The target is a UspA domain protein from Actinomycetes.

Target sequence: MTEERVYTIVVGIDGSPASKEALRWALWHAGLTRGSVTALMAWDTPLIYNWEVPGLEDFAATTARYLDKVINEVGGQTSIPISKEVAQAHPARALLDAARDKEADLLVVGNRGHGGLTEALLGSVSQHCVHHARCPVVVVRAPH

Starting minibinder sequence: MSKSKRAQQRFAVKLAKMIIEGKEASGVERPEGVPEKSWKRMMRDRDKEYKKAKEDGIPFENALLFIDKMLKVIKNQ

Computed backbone of the complex, before any changes:
């Protein structure tokens, strides 16, 4: 019996060079596996103060438009199915939850969100994902 | 929260969204309810993060750094 199953990749996007390269790598890998990509952007925000802050109600829409910009910059023309998700949560938690909920075959993240001084160091998000994911994790470095 | 603090929060969020959108803030006027001292600080700090965003190519991170700093400043007024 042949089961129809789509190889599913979750990719963490924060707009950094490493996260853009992570998306490029995921799209390449999805081509090899005939898979799909979920591009997830999470943001841990001023909403942690648990205040009603005027103007934040449409910040999610701003985040979604930014994610669109990144996908268009990186993806060019692709036949790979890309789903977009935005989450108001700590990025590592959002990525782990998405990977679990989608039964992802692979979780792909950049090595750092914002520039570090040494290439041997993992950012806090990538380190957390590696330690806690229940699927394989690919950590992608920004291009040399 | 006071009317002034709420106006400042709204303005800070607007400036942060403009960083993400790649928009210059040079034409933005001081909103009603925002003290001149606060407005000057926000514009200066926003322009600093905007400049970094253009140089580093990660405007979303810079916008979040800006908004987090400004909300902490406003809270402590």
């Amino acid at each position: 019996m042949t089961e129809e199953r789509v190889y599913t990749i979750v990719v963490g996007i924060d707009g950094s060079p490493a996260s853009k390269e992570a998306l490029r790598w995921a799209l390449w890998h999805a081509g090899l596996t005939r898979g799909s990509v979920t591009a997830l952007m999470a943001w841990d925000t001023p909403l942690i103060y648990n205040w009603e802050v005027p103007g934040l109600e449409d910040f999610a829409a701003t985040t979604a438009r930014y994610l669109d910009k990144v996908i268009n910059e990186v993806g060019g023309q692709t036949s790979i199915p890309i789903s977009k998700e935005v989450a108001q949560a700590h990025p590592a938690r959002a990525l782990l939850d998405a990977a679990r909920d989608k039964e992802a075959d692979l979780l792909v993240v950049g090595n750092r969100g914002h520039g570090g001084l040494t290439e041997a160091l993992l950012g806090s998000v990538s380190q957390h994902c590696v330690h806690h994911a229940r699927c394989p994790v690919v950590v992608v470095r920004a291009p040399h | 929260m006071s009317k002034s603090k709420r106006a400042q929060q709204r303005f800070a969020v607007k400036l942060a969204k403009m960083i993400i959108e790649g928009k210059e803030a040079s034409g933005v006027e001081r909103p009603e309810g925002v003290p001149e001292k606060s407005w000057k600080r926000m514009m200066r700090d926003r322009d600093k993060e905007y400049k970094k965003a253009k140089e580093d190519g990660i405007p979303f991170e810079n916008a979040l750094l800006f908004i987090d700093k400004m909300l902490k400043v406003i809270k402590n007024q």

All structures and outcomes described here are computed predictions, not experimental measurements.

The substitution G57→I is expected to weaken binding. G57 lies in a binder loop and only grazes the target's G15 and Y66. With isoleucine there, the binder cannot be placed reliably on the target. A branched, oily side chain may suit this loop poorly, though the original contacts are too light to explain the result. The starting design remains the parent sequence, on which the next variant is built.

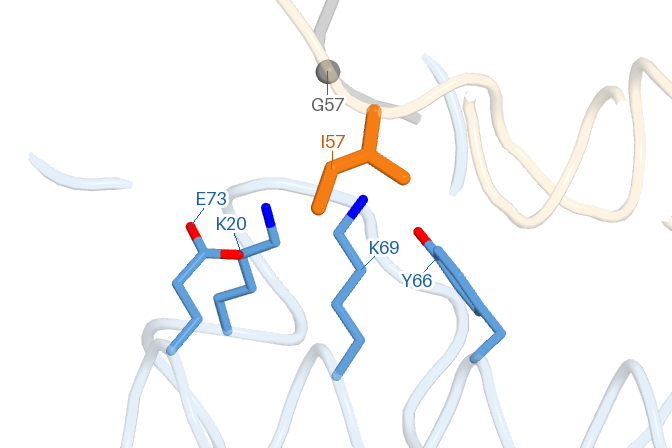
G57→I overlaid on the parent's pose near target K20, Y66, K69 and E73, with the old side chain gray, the new one orange and target residues blue. Only one of the repeated predictions is pictured each time, with dashes for its possible hydrogen bonds; the description keeps to bonds found in a majority of the models.

With the K75→V variant, the prediction is that it binds the target worse. K75, in the binder's third helix, brushes the target's Y49 and W51, and the valine version yields no dependable complex. Valine is shorter than lysine and less comfortable in a helix, and either difference could matter. K75 stays.

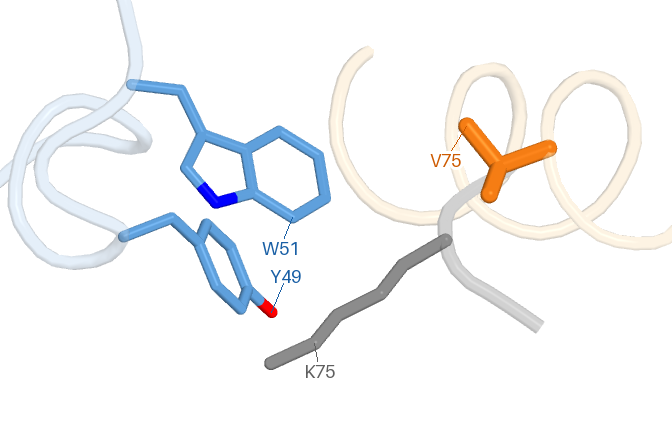
K75→V overlaid on the parent's pose, beside target Y49 and W51.

The variant combining K17→I and D68→N shows greatly improved predicted binding. In the binder's first helix, K17 forms a salt bridge with target D58, hydrogen-bonds to the backbone of G55 and lies against F59 and T62. Isoleucine gives up both polar bonds but still rests against D58, F59 and T62, and the neighboring binder residue A16 now meets target F59. In the third helix, D68 has no consistent partner, whereas N68 touches target T45.

A plausible reading is that the surface around target F59 rewards hydrophobic cover more than a salt bridge, whose charges water can satisfy too. Removing the charge at binder position 68 may also help, and the two effects cannot be separated. Both substitutions enter the parent sequence.

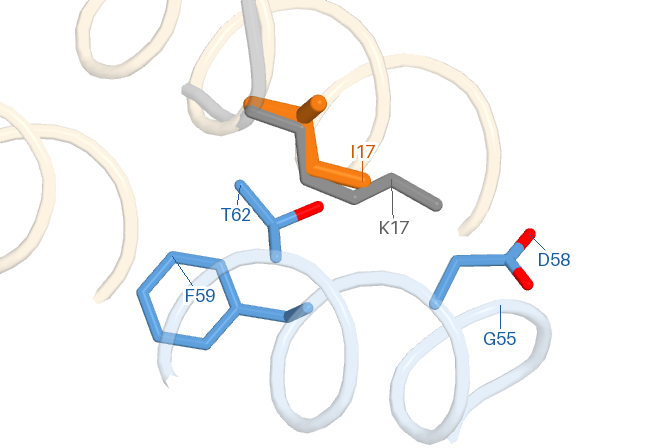
K17→I with target G55, D58, F59 and T62.

Together, I17→N and E61→N are expected to weaken binding sharply. The first puts a polar amide where isoleucine covers target F59 and T62. The second shortens and neutralizes a third-helix glutamate that hydrogen-bonds to target H114. No trustworthy arrangement of the two proteins emerges. Lost hydrophobic cover is a reasonable suspect, but either change could contribute, and neither is kept.

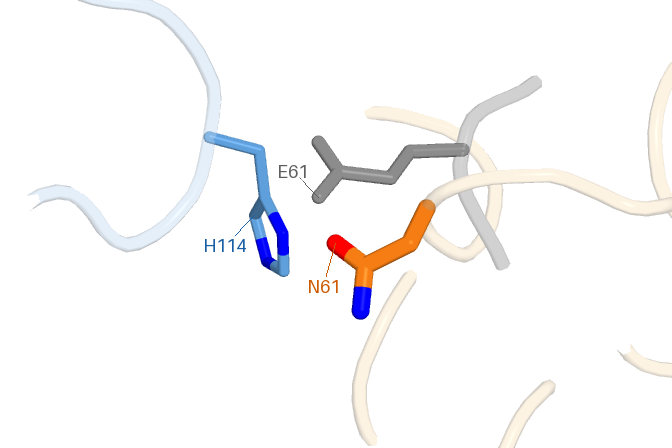
E61→N superimposed on the parent's pose, next to target H114.

For R10→E with L71→E, the forecast is much worse binding. In the parent sequence, R10 of the first helix leans on target P54, and L71 of the third helix touches target L47. Both partners are nonpolar and offer nothing to compensate a carboxylate for shedding its water. That may be why this variant has no well-defined position on the target. The pair is discarded.

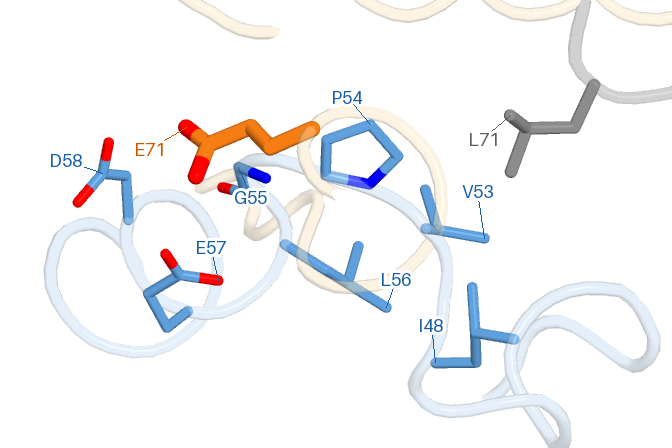
L71→E overlaid on the parent's pose, with target I48 and the stretch from V53 to D58.

The E61→I variant shows improved binding in the prediction. Isoleucine loses glutamate's hydrogen bond to target H114, but it stays against that histidine and also reaches target D14. The adjacent binder residue F60 gains contact with D14 as well. Because this substitution comes alone, the gain belongs to it, and the likely lesson is that a snugger fit here outweighs the hydrogen bond. I61 joins the parent sequence.

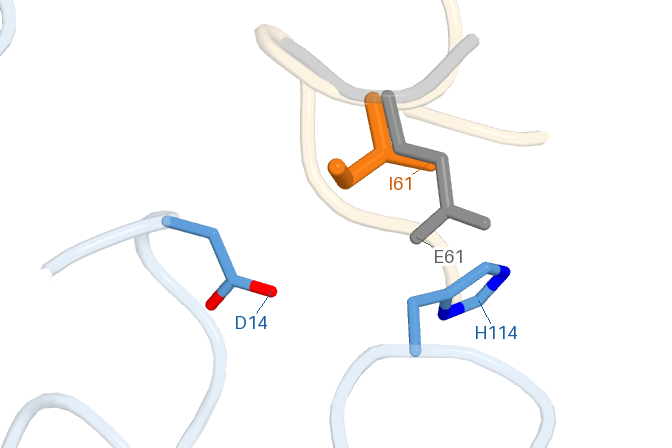
E61→I with target D14 and H114.

Pairing F60→M with L64→R is expected to weaken binding greatly. Both positions are in the binder's third helix. F60 nestles among target D14, M41, W43, T63 and Y66. Methionine keeps M41, T63 and Y66 and picks up F59, but loses D14 and W43. Binder L64 spans target W43 and F59, while arginine retains only W43. Exchanging a flat ring for a flexible chain and adding a charge nearby probably suits this aromatic patch badly, although the share of each is unknown. The parent sequence is unchanged.

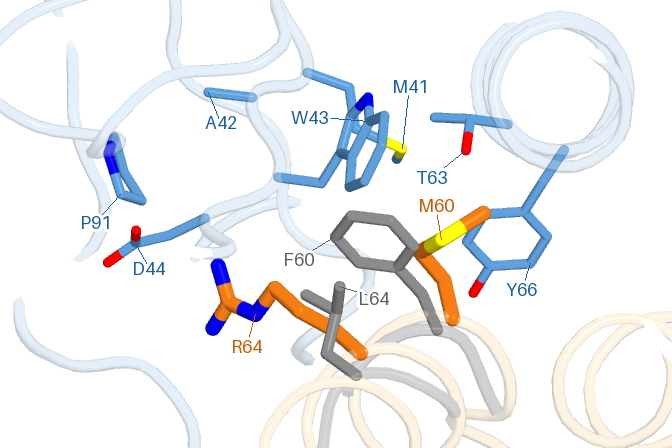
F60→M and L64→R among target residues including M41, W43, T63 and Y66.

As for K75→F, this variant is predicted to bind far worse. In the current parent sequence, K75 lies against target I48, and with phenylalanine no convincing complex is found. An aromatic ring might seem a natural match for target I48, Y49 and W51, so the contacts do not explain the loss. As with valine at this position, hydrophobic neighbors are no guarantee that a hydrophobic substitution will help. Lysine is retained.

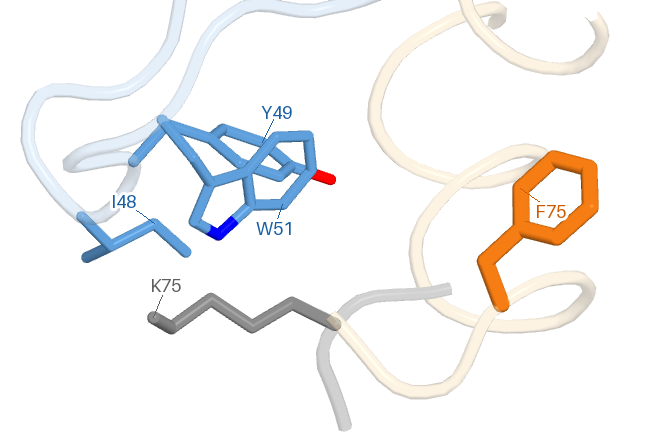
K75→F superimposed on the parent's pose, near target I48, Y49 and W51.

The A16→L variant shows greatly reduced predicted binding. A16, in the first helix, sits directly against target F59, and the leucine version cannot be positioned with any certainty. Alanine's methyl group probably fills the available space, so a larger side chain would push the helices apart. A16 stays.

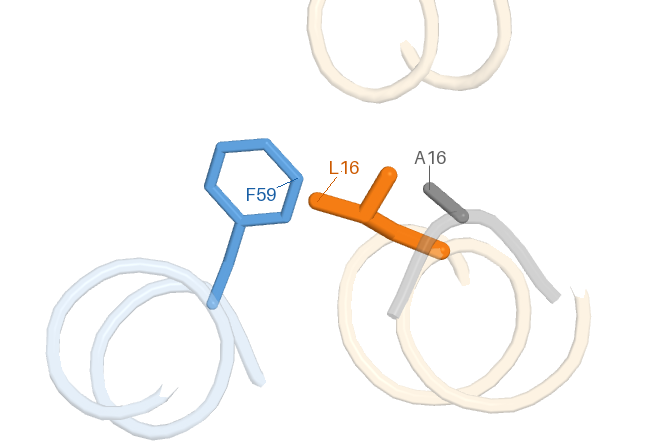
A16→L overlaid on the parent's pose, beside target F59.

Introducing I61→S and K72→I is expected to weaken binding. Serine still touches target H114, but both it and binder F60 lose contact with target D14. Further along the third helix, I72 reaches target L47 where lysine had no regular partner, and binder K75 meets target W51. These additions apparently fail to make up the difference. The result fits a benefit from nonpolar bulk at position 61, though it does not isolate one. Neither substitution is carried forward.

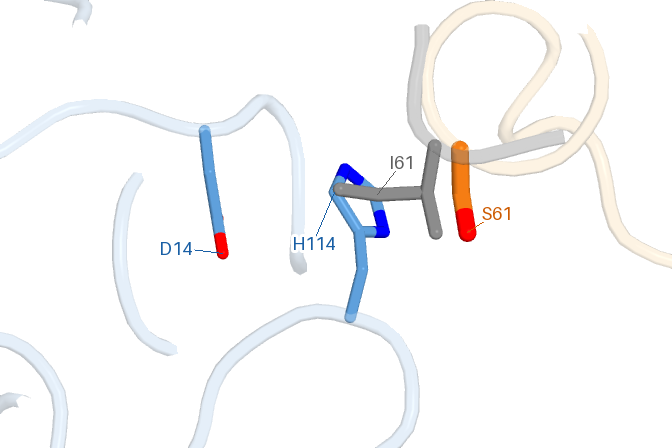
I61→S with target D14 and H114.

Here is the outlook for F60→R: much worse predicted binding. Phenylalanine occupies a largely nonpolar hollow lined by target M41, W43, T63 and Y66, with D14 alongside. Arginine leaves the binder without a credible placement. Although it could in principle pair with D14, burying its charge among the other residues probably costs too much. F60 is kept.

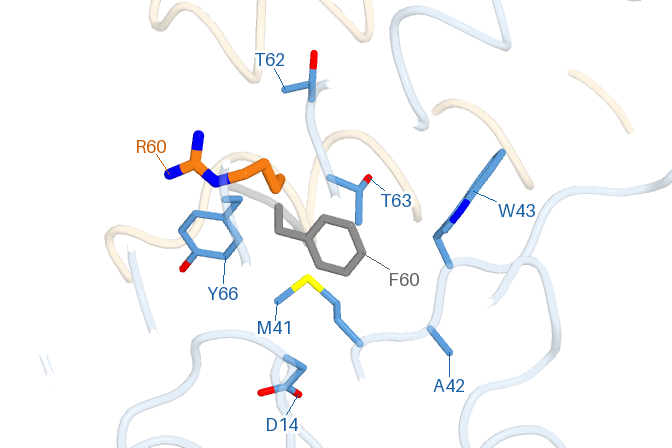
F60→R among target residues including D14, M41, W43, T63 and Y66.

The variant carrying G57→D and I67→L shows improved computed binding. Neither original residue has a lasting target contact in the parent sequence. In the binder loop, D57 now forms a salt bridge with target K20, although it also comes near the negative charge of target E73. In the third helix, L67 reaches target F59. Binder F60 gains F59 too, and target S16 passes from binder I58 to I61.

Aspartate can use a charged neighbor in a way that the earlier isoleucine at position 57 cannot, while leucine's different branching may fit better against the target's ring. Either or both could account for the gain, and both enter the parent sequence.

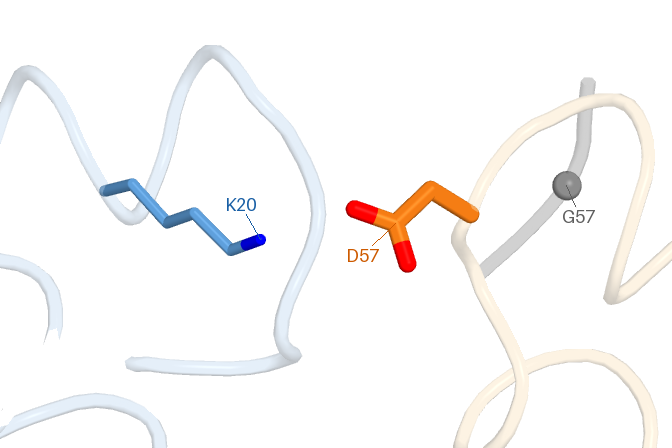
G57→D beside target K20, with the previous binder laid onto the variant's pose.

R10→H together with L67→E is expected to weaken binding severely. The binder adopts a different pose, in which position 10 trades target P54 for W51. Position 67 leaves target F59 for P46 and L47, with the glutamate hydrogen-bonding to the backbone of L47 and I48. New hydrogen bonds can look attractive, but here they accompany a rearranged interface, perhaps because a charge is unwelcome beside F59. The parent sequence stands.

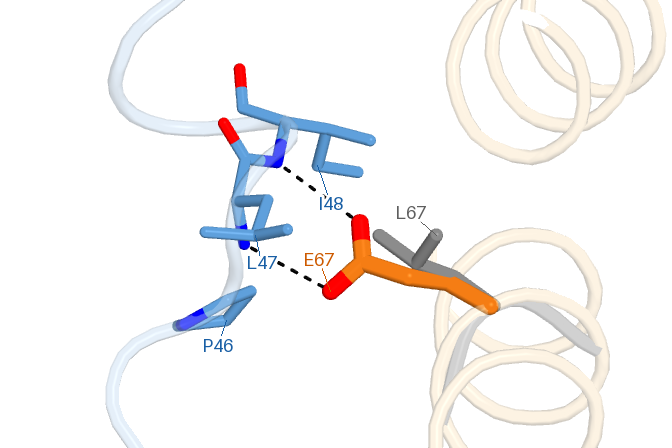
L67→E near target P46, L47 and I48, with the parent binder laid onto the variant's pose.

With F60→H, the prediction is that the variant binds the target about the same. Histidine preserves the contacts with target M41, W43, F59, T63 and Y66, loses D14 and adds a hydrogen bond to T63. Elsewhere, binder V13 gains target L56, binder I58 gains target G15 and S16, and binder I61 lets go of S16. Binder D57 loses both its salt bridge and its unfavorable closeness to target E73. Set beside the methionine and arginine variants, this suggests that a flat aromatic ring is what position 60 needs. With no clear gain, the parent sequence keeps phenylalanine.

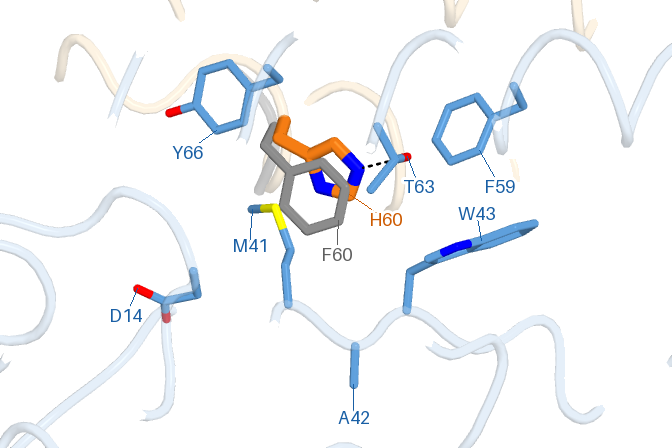
F60→H among target residues including M41, W43, F59, T63 and Y66.

The variant with D57→P and L64→V shows a large drop in predicted binding. Proline removes the charge that pairs with target K20 and constrains the binder's loop. Valine shortens the side chain that bridges target W43 and F59, and it is also a poorer helix former. No reliable complex is available to tell these possible causes apart, and both substitutions are dropped.

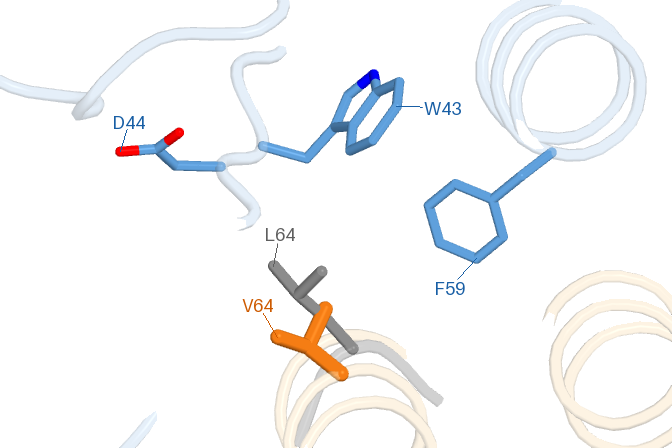
L64→V overlaid on the parent's pose, with target W43, D44 and F59.

Combining R10→Y and I58→Q is expected to weaken binding greatly. Binder R10 rests on target P54, while I58, in the binder loop, only skims target S16. How the variant would sit on the target is unresolved. Tyrosine often stacks well on proline and I58 makes little contact, so the interface offers no clear explanation. R10 and I58 remain.

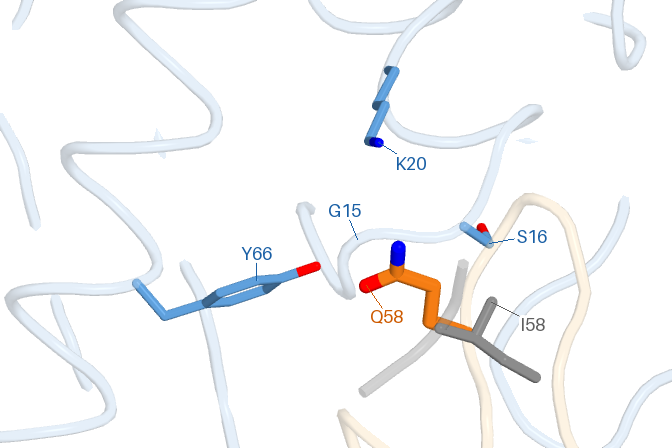
I58→Q superimposed on the parent's pose, near target G15, S16, K20 and Y66.

For I20→R with K75→A, the computed verdict is far worse binding. I20, in the first helix, covers target F59, T62 and Y66. Arginine keeps these neighbors and adds hydrogen bonds to T62, T63 and the backbone of F59 and T62. At binder position 75, a faint contact with target L47 gives way to one with W51. Meanwhile, binder F60, I61 and L71 lose target F59, S16 and T45, respectively. A long, charged side chain at position 20 may disturb the surrounding fit by more than its hydrogen bonds repay, but other replacements of K75 also fare poorly, so the cause may be shared. Neither change is adopted.

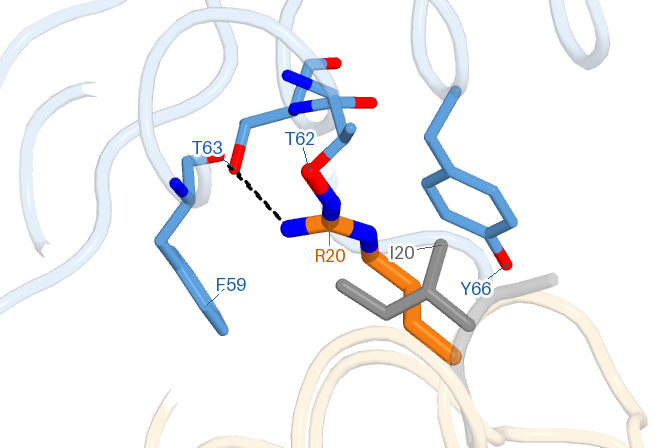
I20→R with target F59, T62, T63 and Y66.

The best design overall carries K17→I, G57→D, E61→I, I67→L and D68→N. It is predicted to bind far better than the starting design, and its interface is modelled with confidence.

Final sequence: MSKSKRAQQRFAVKLAIMIIEGKEASGVERPEGVPEKSWKRMMRDRDKEYKKAKEDDIPFINALLFLNKMLKVIKNQ

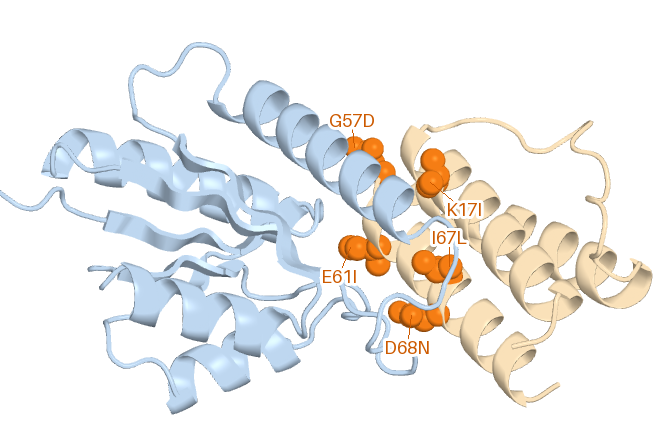
The whole final complex, with the target pale blue, the binder pale orange and the side chains that differ from the start as orange spheres.

The predictions favor a binder that surrounds the target's F59 and the adjoining W43 and Y66 with closely fitted, mostly nonpolar side chains. On the binder's first helix, that means a small alanine at 16 and isoleucines at 17 and 20. On the third, it means an aromatic ring at 60, either phenylalanine or histidine, leucines at 64 and 67, and an isoleucine at 61 facing target D14 and H114. Around this core, the favored binder has D57 opposite target K20, a neutral N68 that hydrogen-bonds to the backbone of target D44, a hydrophobic L71 near target I48 and V53, and R10 against target P54. The evidence is most direct for binder positions 16, 60 and 61, while most other preferences rest on paired substitutions.

The predictions disfavor charges in the nonpolar core, extra bulk at 16, isoleucine at 57, and valine or phenylalanine in place of K75. Near the center of this interface they reward shape and hydrophobic fit over added hydrogen bonds, and charged groups fare best at the edges.